Reshaping an antibody interface on a DNA polymerase beta domain

The binder covered a surface where several strands of the target met neighbouring helices and loops, with aromatic and aliphatic side chains lying among charged ones. The target was a DNA polymerase beta domain protein region from Spirosoma, and the binder was an antibody Fv. All structures and binding effects described here were computed, not measured.

Target sequence: MTDEQFLQAVKRQVCELDPQAEVWLFGSRARGDARDDSDWDFFVLTDKPVNWTYKRQLRDHLYDVGFNTNHIISTIIQSTKDVPFLAATDLYQNVMDEGKRL

Starting antibody: VH: EVQLVESGGGLVQPGGSLRLSCAASGFTISDYYMHWVRQAPGKGLEWVASIDPSDGSTSYADSVKGRFTISADTSKNTAYLQMNSLRAEDTAVYYCARDGYYDDVDVDGFAYWGQGTLVTVSS VL: DIQMTQSPSSLSASVGDRVTITCRASQSIDDDLAWYQQKPGKAPKLLIYSAYILLSGVPSRFSGSRSGTDFTLTISSLQPEDFATYYCQQYDPDSTTFGQGTKVEIK

Structure prediction before any mutation:
Amino acid sequence: MTDEQFLQAVKRQVCELDPQAEVWLFGSRARGDARDDSDWDFFVLTDKPVNWTYKRQLRDHLYDVGFNTNHIISTIIQSTKDVPFLAATDLYQNVMDEGKRL
Amino acid sequence: EVQLVESGGGLVQPGGSLRLSCAASGFTISDYYMHWVRQAPGKGLEWVASIDPSDGSTSYADSVKGRFTISADTSKNTAYLQMNSLRAEDTAVYYCARDGYYDDVDVDGFAYWGQGTLVTVSS
Amino acid sequence: DIQMTQSPSSLSASVGDRVTITCRASQSIDDDLAWYQQKPGKAPKLLIYSAYILLSGVPSRFSGSRSGTDFTLTISSLQPEDFATYYCQQYDPDSTTFGQGTKVEIK
């Protein structure tokens, strides 16, 4: 499975659970300076309530994609309502500056 | 107003037993995970046990597994920690804590704590 | 078993200093990281959850950040009321782990 096929599989699984969610690749995989064992960092923005149940459901949807590709998927999951507060954080700035919207 | 009040701490000999209570008010205990966290004098925080509100299932730190039992009584809105076969290293302040919901938002953290009850295990 | 390694174990600082505290997870924990403040004789107080989000009422001088499995709590300008012990927590309601704590003392 190519990196692009992997990213499309991640997008597909997130959208199956939450069709309106935004998914961004960020971190070293987006910059192009990742090691082979680096995590695949995804930033997910949703209009749904972000709680432990939602986070577990989303991460469970991604489990098989990560397992079948031997990729470590790491997710940061935030509500669109928190964007005004997130906009000042290094996380959000890095996602917007170097991230790839899927 | 959410409040948690622990009770039942005291002095006990090694091998003895105590039951701690966590009386909850301002919310229904069966709607939230309930936790026990302990802190030995001058030491850090150590998670002890949790109870899942959805099915009553329980989980424990390895250090207490088989000796401690967490439970909840919905009719009294109270969580309990039954501590058996107590050892000197169980000496600590025991806190109960709740997660889930704070100031109209879901929170992945222990937003509410009691003030703790001291358990001293000494011969 | 997830281990949380917190550093430093203690530090001395002056009012107005920028203070950073680091917590490393033994494996990936996504954004499931919380920070607590504890003063002597008091219960811990939640400051930050989901690595980044300030609990309602927490001053904006507190912030959280993440790089891989390394998490940082920053106090941008230390105030007298901030002298306390700080704990990180890998949050999982079925099995959670605290770091060993960092004591912030007056220099």

Residues were numbered sequentially along each chain, not by an antibody convention. At the start, light D30, D31 and D32 formed salt bridges with target K55 or R59, and light Y91, D92 and P93 lay against target W52. Each mutant was compared with the reference, the best design up to that point, which was initially the starting antibody.

Light D30→S with light P93→F made predicted binding far weaker. D30 had paired with target R59 and hydrogen-bonded to the backbone of target T75, while P93 had rested on target W52. The mutant could not be placed reliably, so its new contacts were unknown.

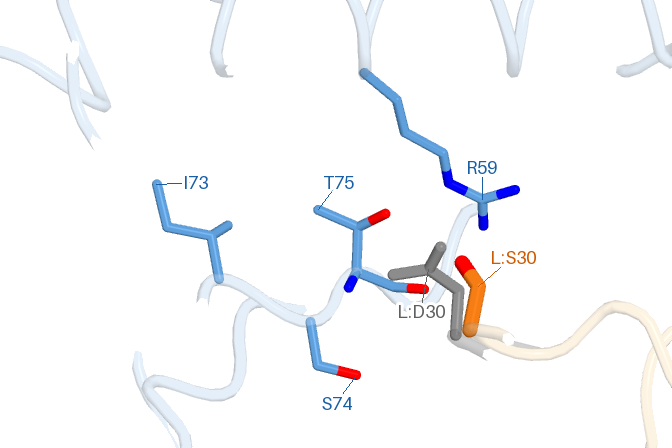
Light D30→S, overlaid on the earlier pose near target R59 and T75, with the old side chain gray, the new one orange and target residues blue. Throughout, dashed lines are the polar contacts of just the one model drawn; a bond that most other predictions lack is treated as absent in the text.

Heavy D106→L, light P93→L and light D94→W together scored far below the reference. The original residues had met target N51, W52 and R56, respectively. Tryptophan could not reproduce the salt bridge to R56, but with no dependable model of the complex, the cause remained open.

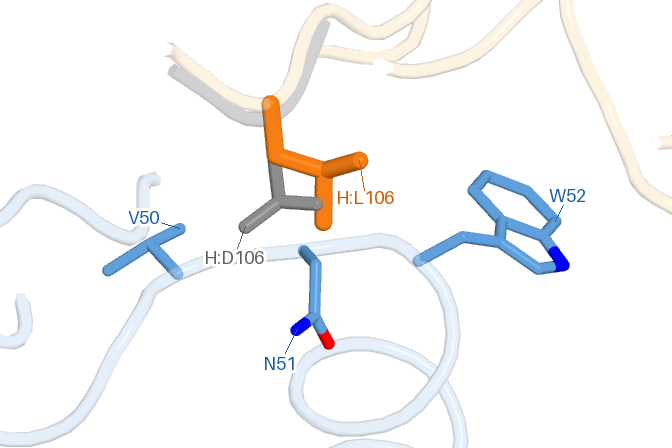
Heavy D106→L, overlaid on the earlier pose near target V50, N51 and W52.

With heavy D106→N, light D31→F and light P93→F, predicted binding was stronger, and this mutant became the reference. The antibody shifted on the target. Light 31 gave up salt bridges to target K55 and R59 and spread its new ring over target F26, D41, S74, T75 and I76. Heavy N106 left target N51 and made hydrogen bonds with target V50 and D82, whereas light F93 only grazed target W52. Covering the strand surface with a nonpolar ring plausibly helped, although no mutation was tested alone.

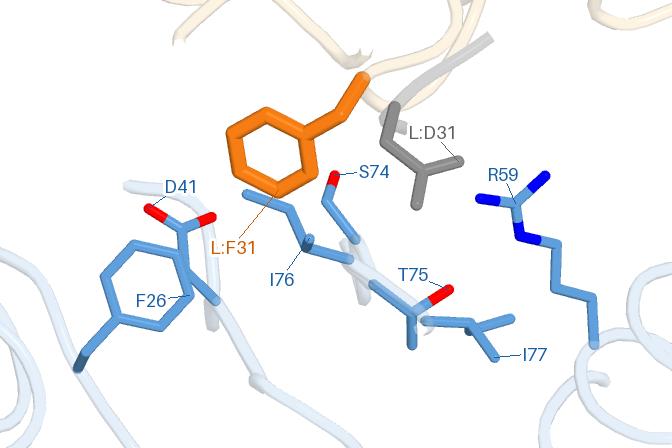
Light D31→F among target F26, D41, S74, T75 and I76.

Heavy Y33→R scored level with the reference and was not kept. Tyrosine had packed against target W52, which arginine scarcely reached, suggesting that this contact contributed little.

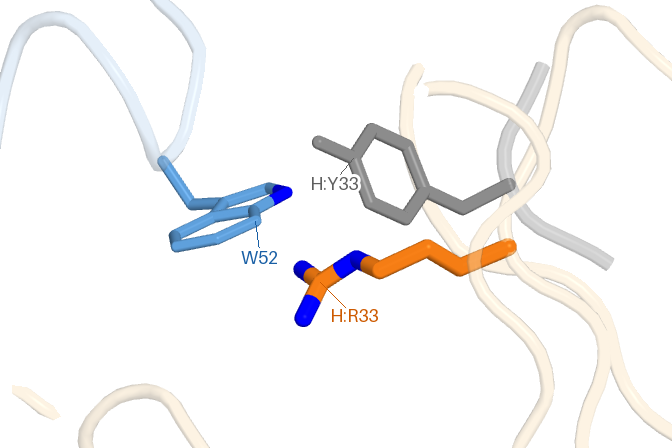
Heavy Y33→R beside target W52.

Combining heavy D104→Q, light D32→W and light S50→K gave far weaker predicted binding. Heavy D104 had bonded to target K81 through its backbone, light D32 had bridged target K55 and R59, and light S50 had skirted target I76 and Q78. No reliable pose emerged. Removing an acid and adding a lysine near two basic target residues may have spoiled the charge match.

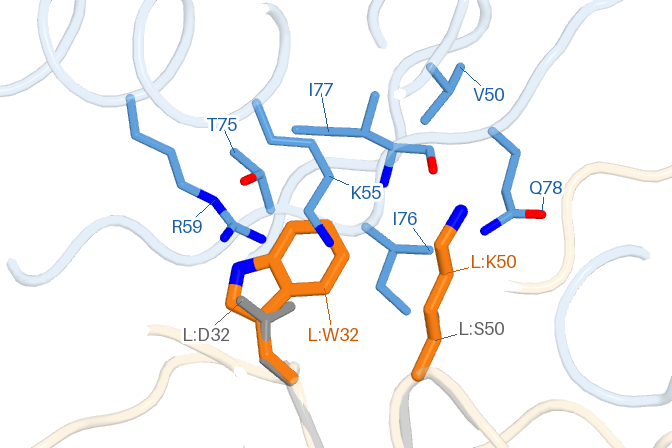
Light D32→W and S50→K, overlaid on the earlier pose near target K55, R59, I76 and Q78.

Light T96→S scored above the reference and replaced it. Neither residue made steady contact with the target. Elsewhere, light F93 settled onto target W52 and light S50 onto target I76, but other contacts disappeared, so the interface offered no clear explanation.

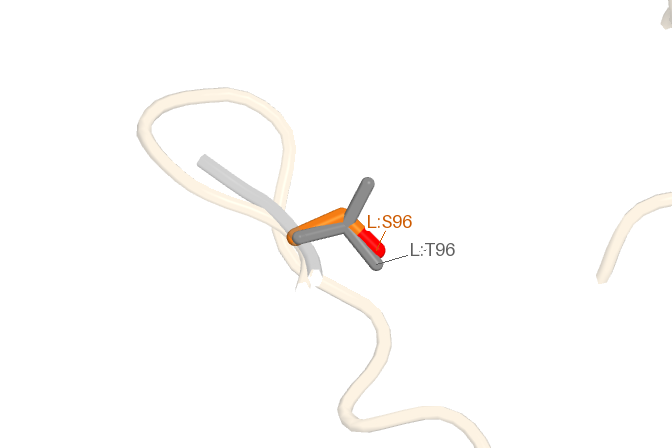
Light T96→S, with no target residue close enough to be drawn.

Predicted binding weakened with light D30→G and light F31→Y. Glycine lost the salt bridge to target R59 and the hydrogen bond to target T75. Tyrosine kept most of the ring's contacts and added a hydrogen bond to target D41, while light D32 lost its bridge to target K55. The new bond apparently did not offset these losses.

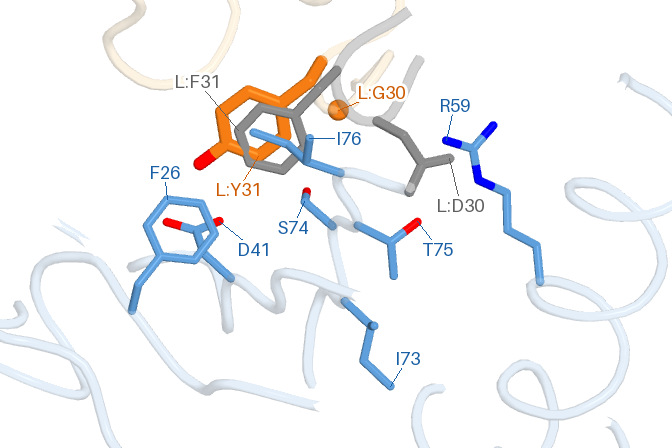
Light F31→Y and D30→G near target F26, D41, R59 and T75.

Light Y49→R with light S56→Y scored below the reference. Both original residues had only brushed the target. Arginine gained a hydrogen bond to target Q78, and the new tyrosine found no steady partner. Heavy V105 meanwhile came away from target D82 and F85, which may have outweighed the gains.

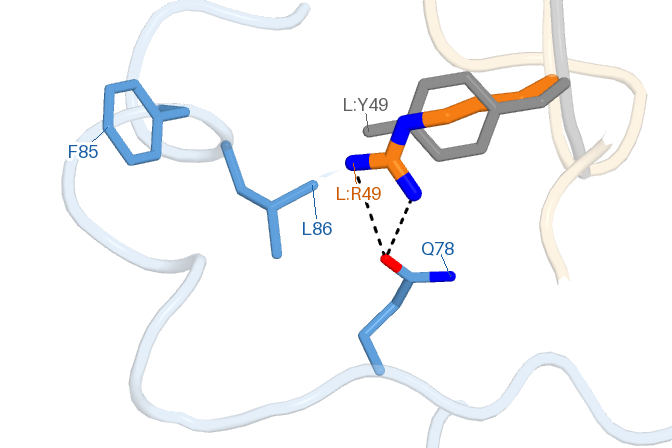
Light Y49→R near target Q78, F85 and L86.

Three light mutations, D30→F, F31→H and Y49→H, left predicted binding far weaker. F30 still lay against target R59 but could not form a salt bridge. H31 hydrogen-bonded to target S74 but no longer packed against target F26 or T75, and H49 remained peripheral. Losing charge pairing and nonpolar coverage together was a likely cause.

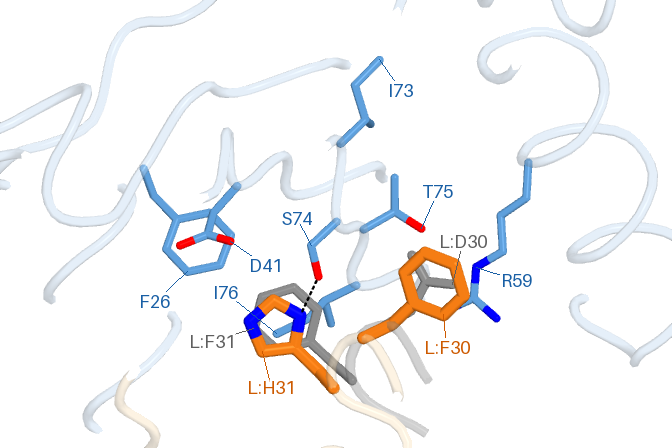
Light F31→H and D30→F near target F26, R59, S74 and T75.

The mutant carrying heavy Y101→R, light F31→D and light Y91→N scored far below the reference. Heavy 101 lost contact with target K81, while light 91 stayed on target W52. The restored aspartate at light 31 packed only against target I76 and did not recover its original salt bridges, pointing again to the value of the ring.

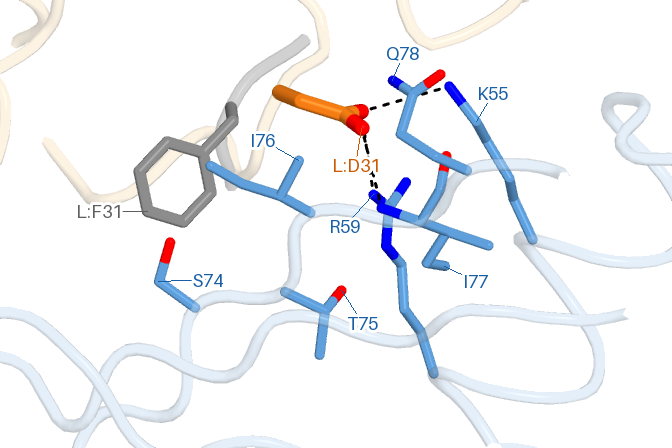
Light F31→D near target K55, R59 and I76.

Heavy Y101→H with light A51→V strengthened predicted binding, and both were carried into the new reference. Histidine lost tyrosine's contact with target K81, and light 51 had no steady contact before or after. Light D30 regained target S74, and light Y52 replaced light S50 against target I76. Any benefit was probably indirect, perhaps through loop shape.

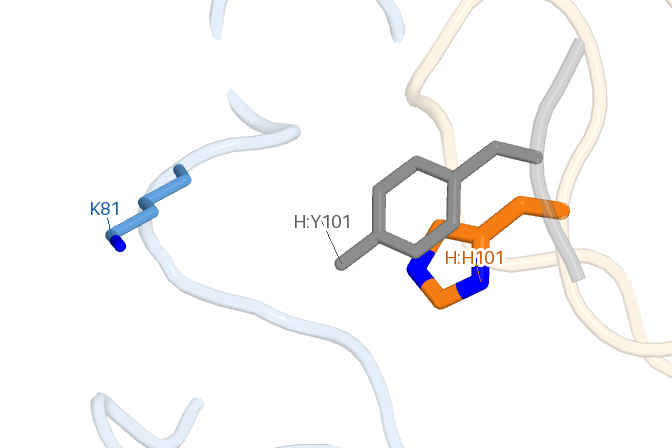
Heavy Y101→H near target K81.

Light D30→Q left predicted binding essentially unchanged, and the reference stood. Glutamine exchanged the salt bridge to target R59 for a hydrogen bond and kept the bond to the backbone of target T75. A neutral side chain with enough reach could apparently stand in for the acid.

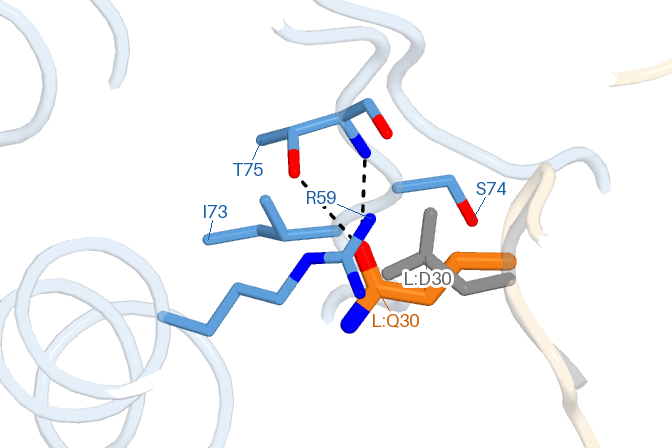
Light D30→Q beside target R59, S74 and T75.

Heavy D55→S, heavy D104→E and light F31→Y scored below the reference. Heavy 55 remained out of contact, and heavy 104 stayed at the fringe of target D82. Tyrosine preserved the ring's packing and again bonded to target D41, while light D30 lost target S74. Both mutants with this tyrosine had fallen short, hinting that its hydroxyl cost more to bury than it returned, though it was never tested alone.

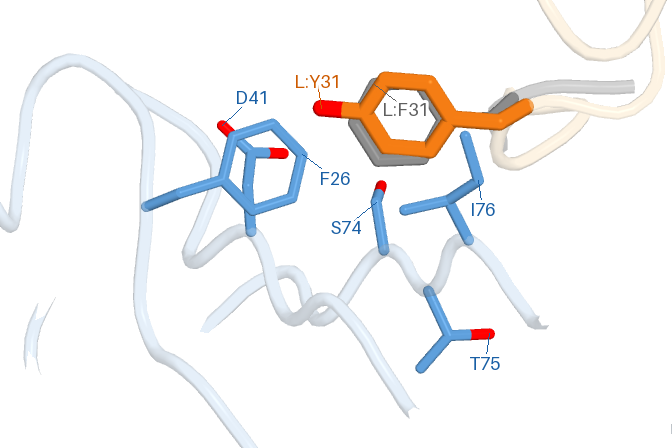
Light F31→Y among target F26, D41, S74, T75 and I76.

Predicted binding was weaker with heavy V105→N and light D30→S. Valine had packed against target D82 and F85, whereas asparagine merely brushed target V50 and N51. Serine kept hydrogen bonds to target R59 and T75 without the charge. Heavy D108 also lost its bridge to target K55, suggesting a wider disturbance of that heavy loop.

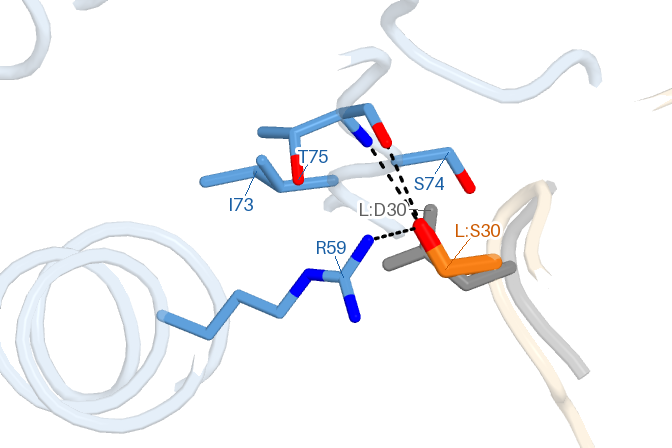
Light D30→S beside target R59, S74 and T75.

Heavy N106→Y scored about the same as the reference and was set aside. Both residues packed against target V50 and bonded to target D82 through their own backbone, which probably explained why the larger side chain made little difference.

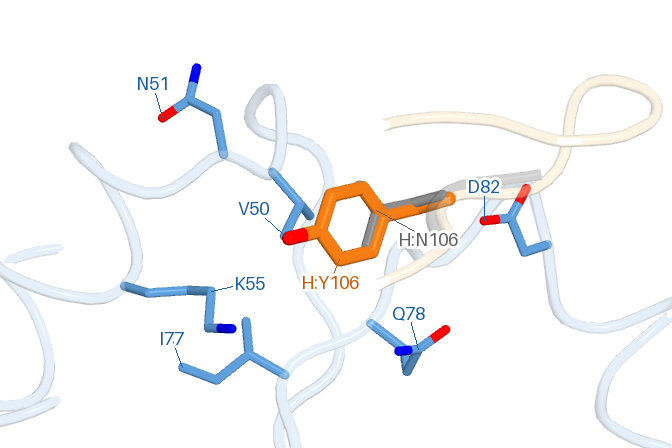
Heavy N106→Y near target V50 and D82.

The heavy mutations Y33→F, V105→N and N106→S together weakened predicted binding. F33 kept target W52 and added target N51, while S106 kept target V50 but lost the bond to target D82. N105 again left target D82 and F85, and the bridge from heavy D108 to target K55 again broke. The repetition implicated the loss of valine without isolating it.

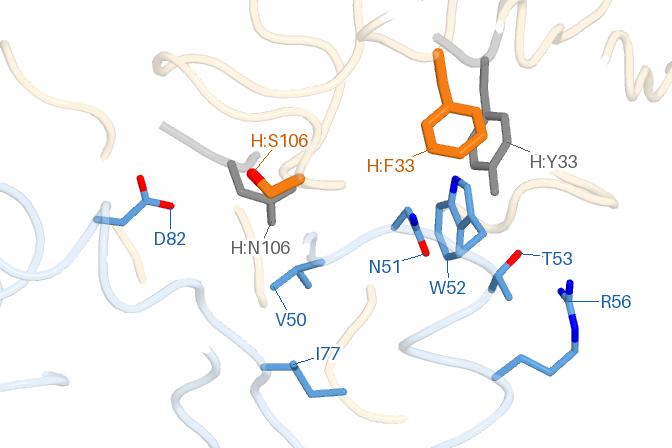
Heavy N106→S and Y33→F near target V50, N51, W52 and D82.

Light I53→Q with light Y91→R scored far below the reference. Isoleucine had packed against target Q78, F85 and L91, but glutamine made only glancing contact with target Q78 and L86. Arginine stayed on target W52, and heavy V105 lost its packing. A polar amide probably suited the largely hydrophobic patch poorly, and the added positive charge may have contributed.

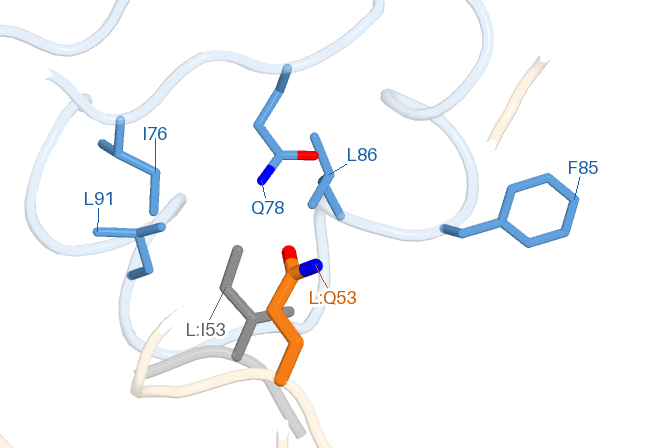
Light I53→Q near target Q78, F85, L86 and L91.

Light S50→N made no appreciable difference to predicted binding and was not retained. Both small polar residues sat at the margin of target I76 and Q78, with little contact to gain or lose.

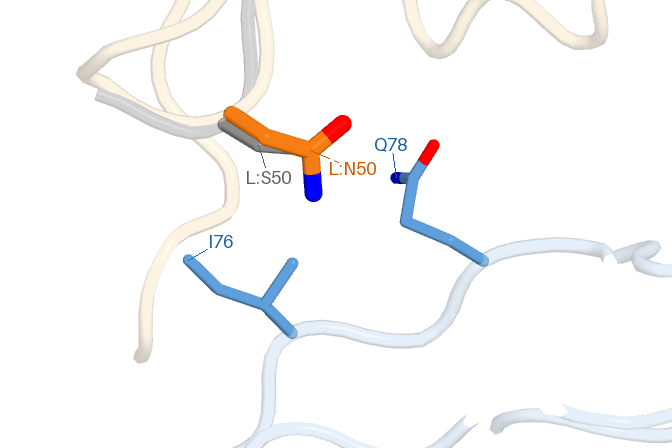
Light S50→N near target I76 and Q78.

The best design overall carried heavy Y101→H and D106→N with light D31→F, A51→V, P93→F and T96→S. Its predicted binding was far stronger than that of the starting antibody, and its interface was modelled with confidence.

Final antibody: VH: EVQLVESGGGLVQPGGSLRLSCAASGFTISDYYMHWVRQAPGKGLEWVASIDPSDGSTSYADSVKGRFTISADTSKNTAYLQMNSLRAEDTAVYYCARDGHYDDVNVDGFAYWGQGTLVTVSS VL: DIQMTQSPSSLSASVGDRVTITCRASQSIDFDLAWYQQKPGKAPKLLIYSVYILLSGVPSRFSGSRSGTDFTLTISSLQPEDFATYYCQQYDFDSSTFGQGTKVEIK

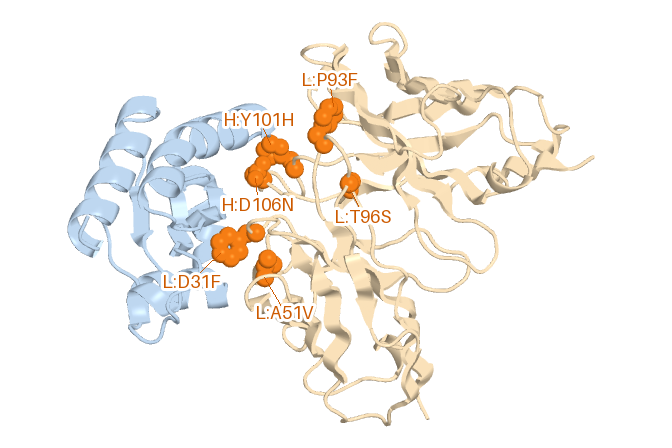
The final complex, with the target pale blue, the binder pale orange and side chains that differ from the start shown as orange spheres.

On this target, the predictions favored nonpolar packing flanked by complementary charges. Phenylalanine at light 31 covered target F26 and the strand from S74 to I76. Light Y52, light I53 and heavy V105 covered the patch around target I76, F85 and L91, and aromatic rings at light 91 and 93 met target W52. Acids at light 32 and heavy 108 paired with target K55, light R66 paired with target D39 and D41, and either aspartate or glutamine at light 30 engaged target R59 and T75. Heavy 33, heavy 106 and light 50 each tolerated a substitution.

The predictions argued against more polar residues at light 31, light 53 and heavy 105, against removing the acid at light 32, and against very small or aromatic residues at light 30, although all of this evidence came from combined mutations. They favored preserving packing over adding a hydrogen bond, and exploring modest changes just outside the contact surface.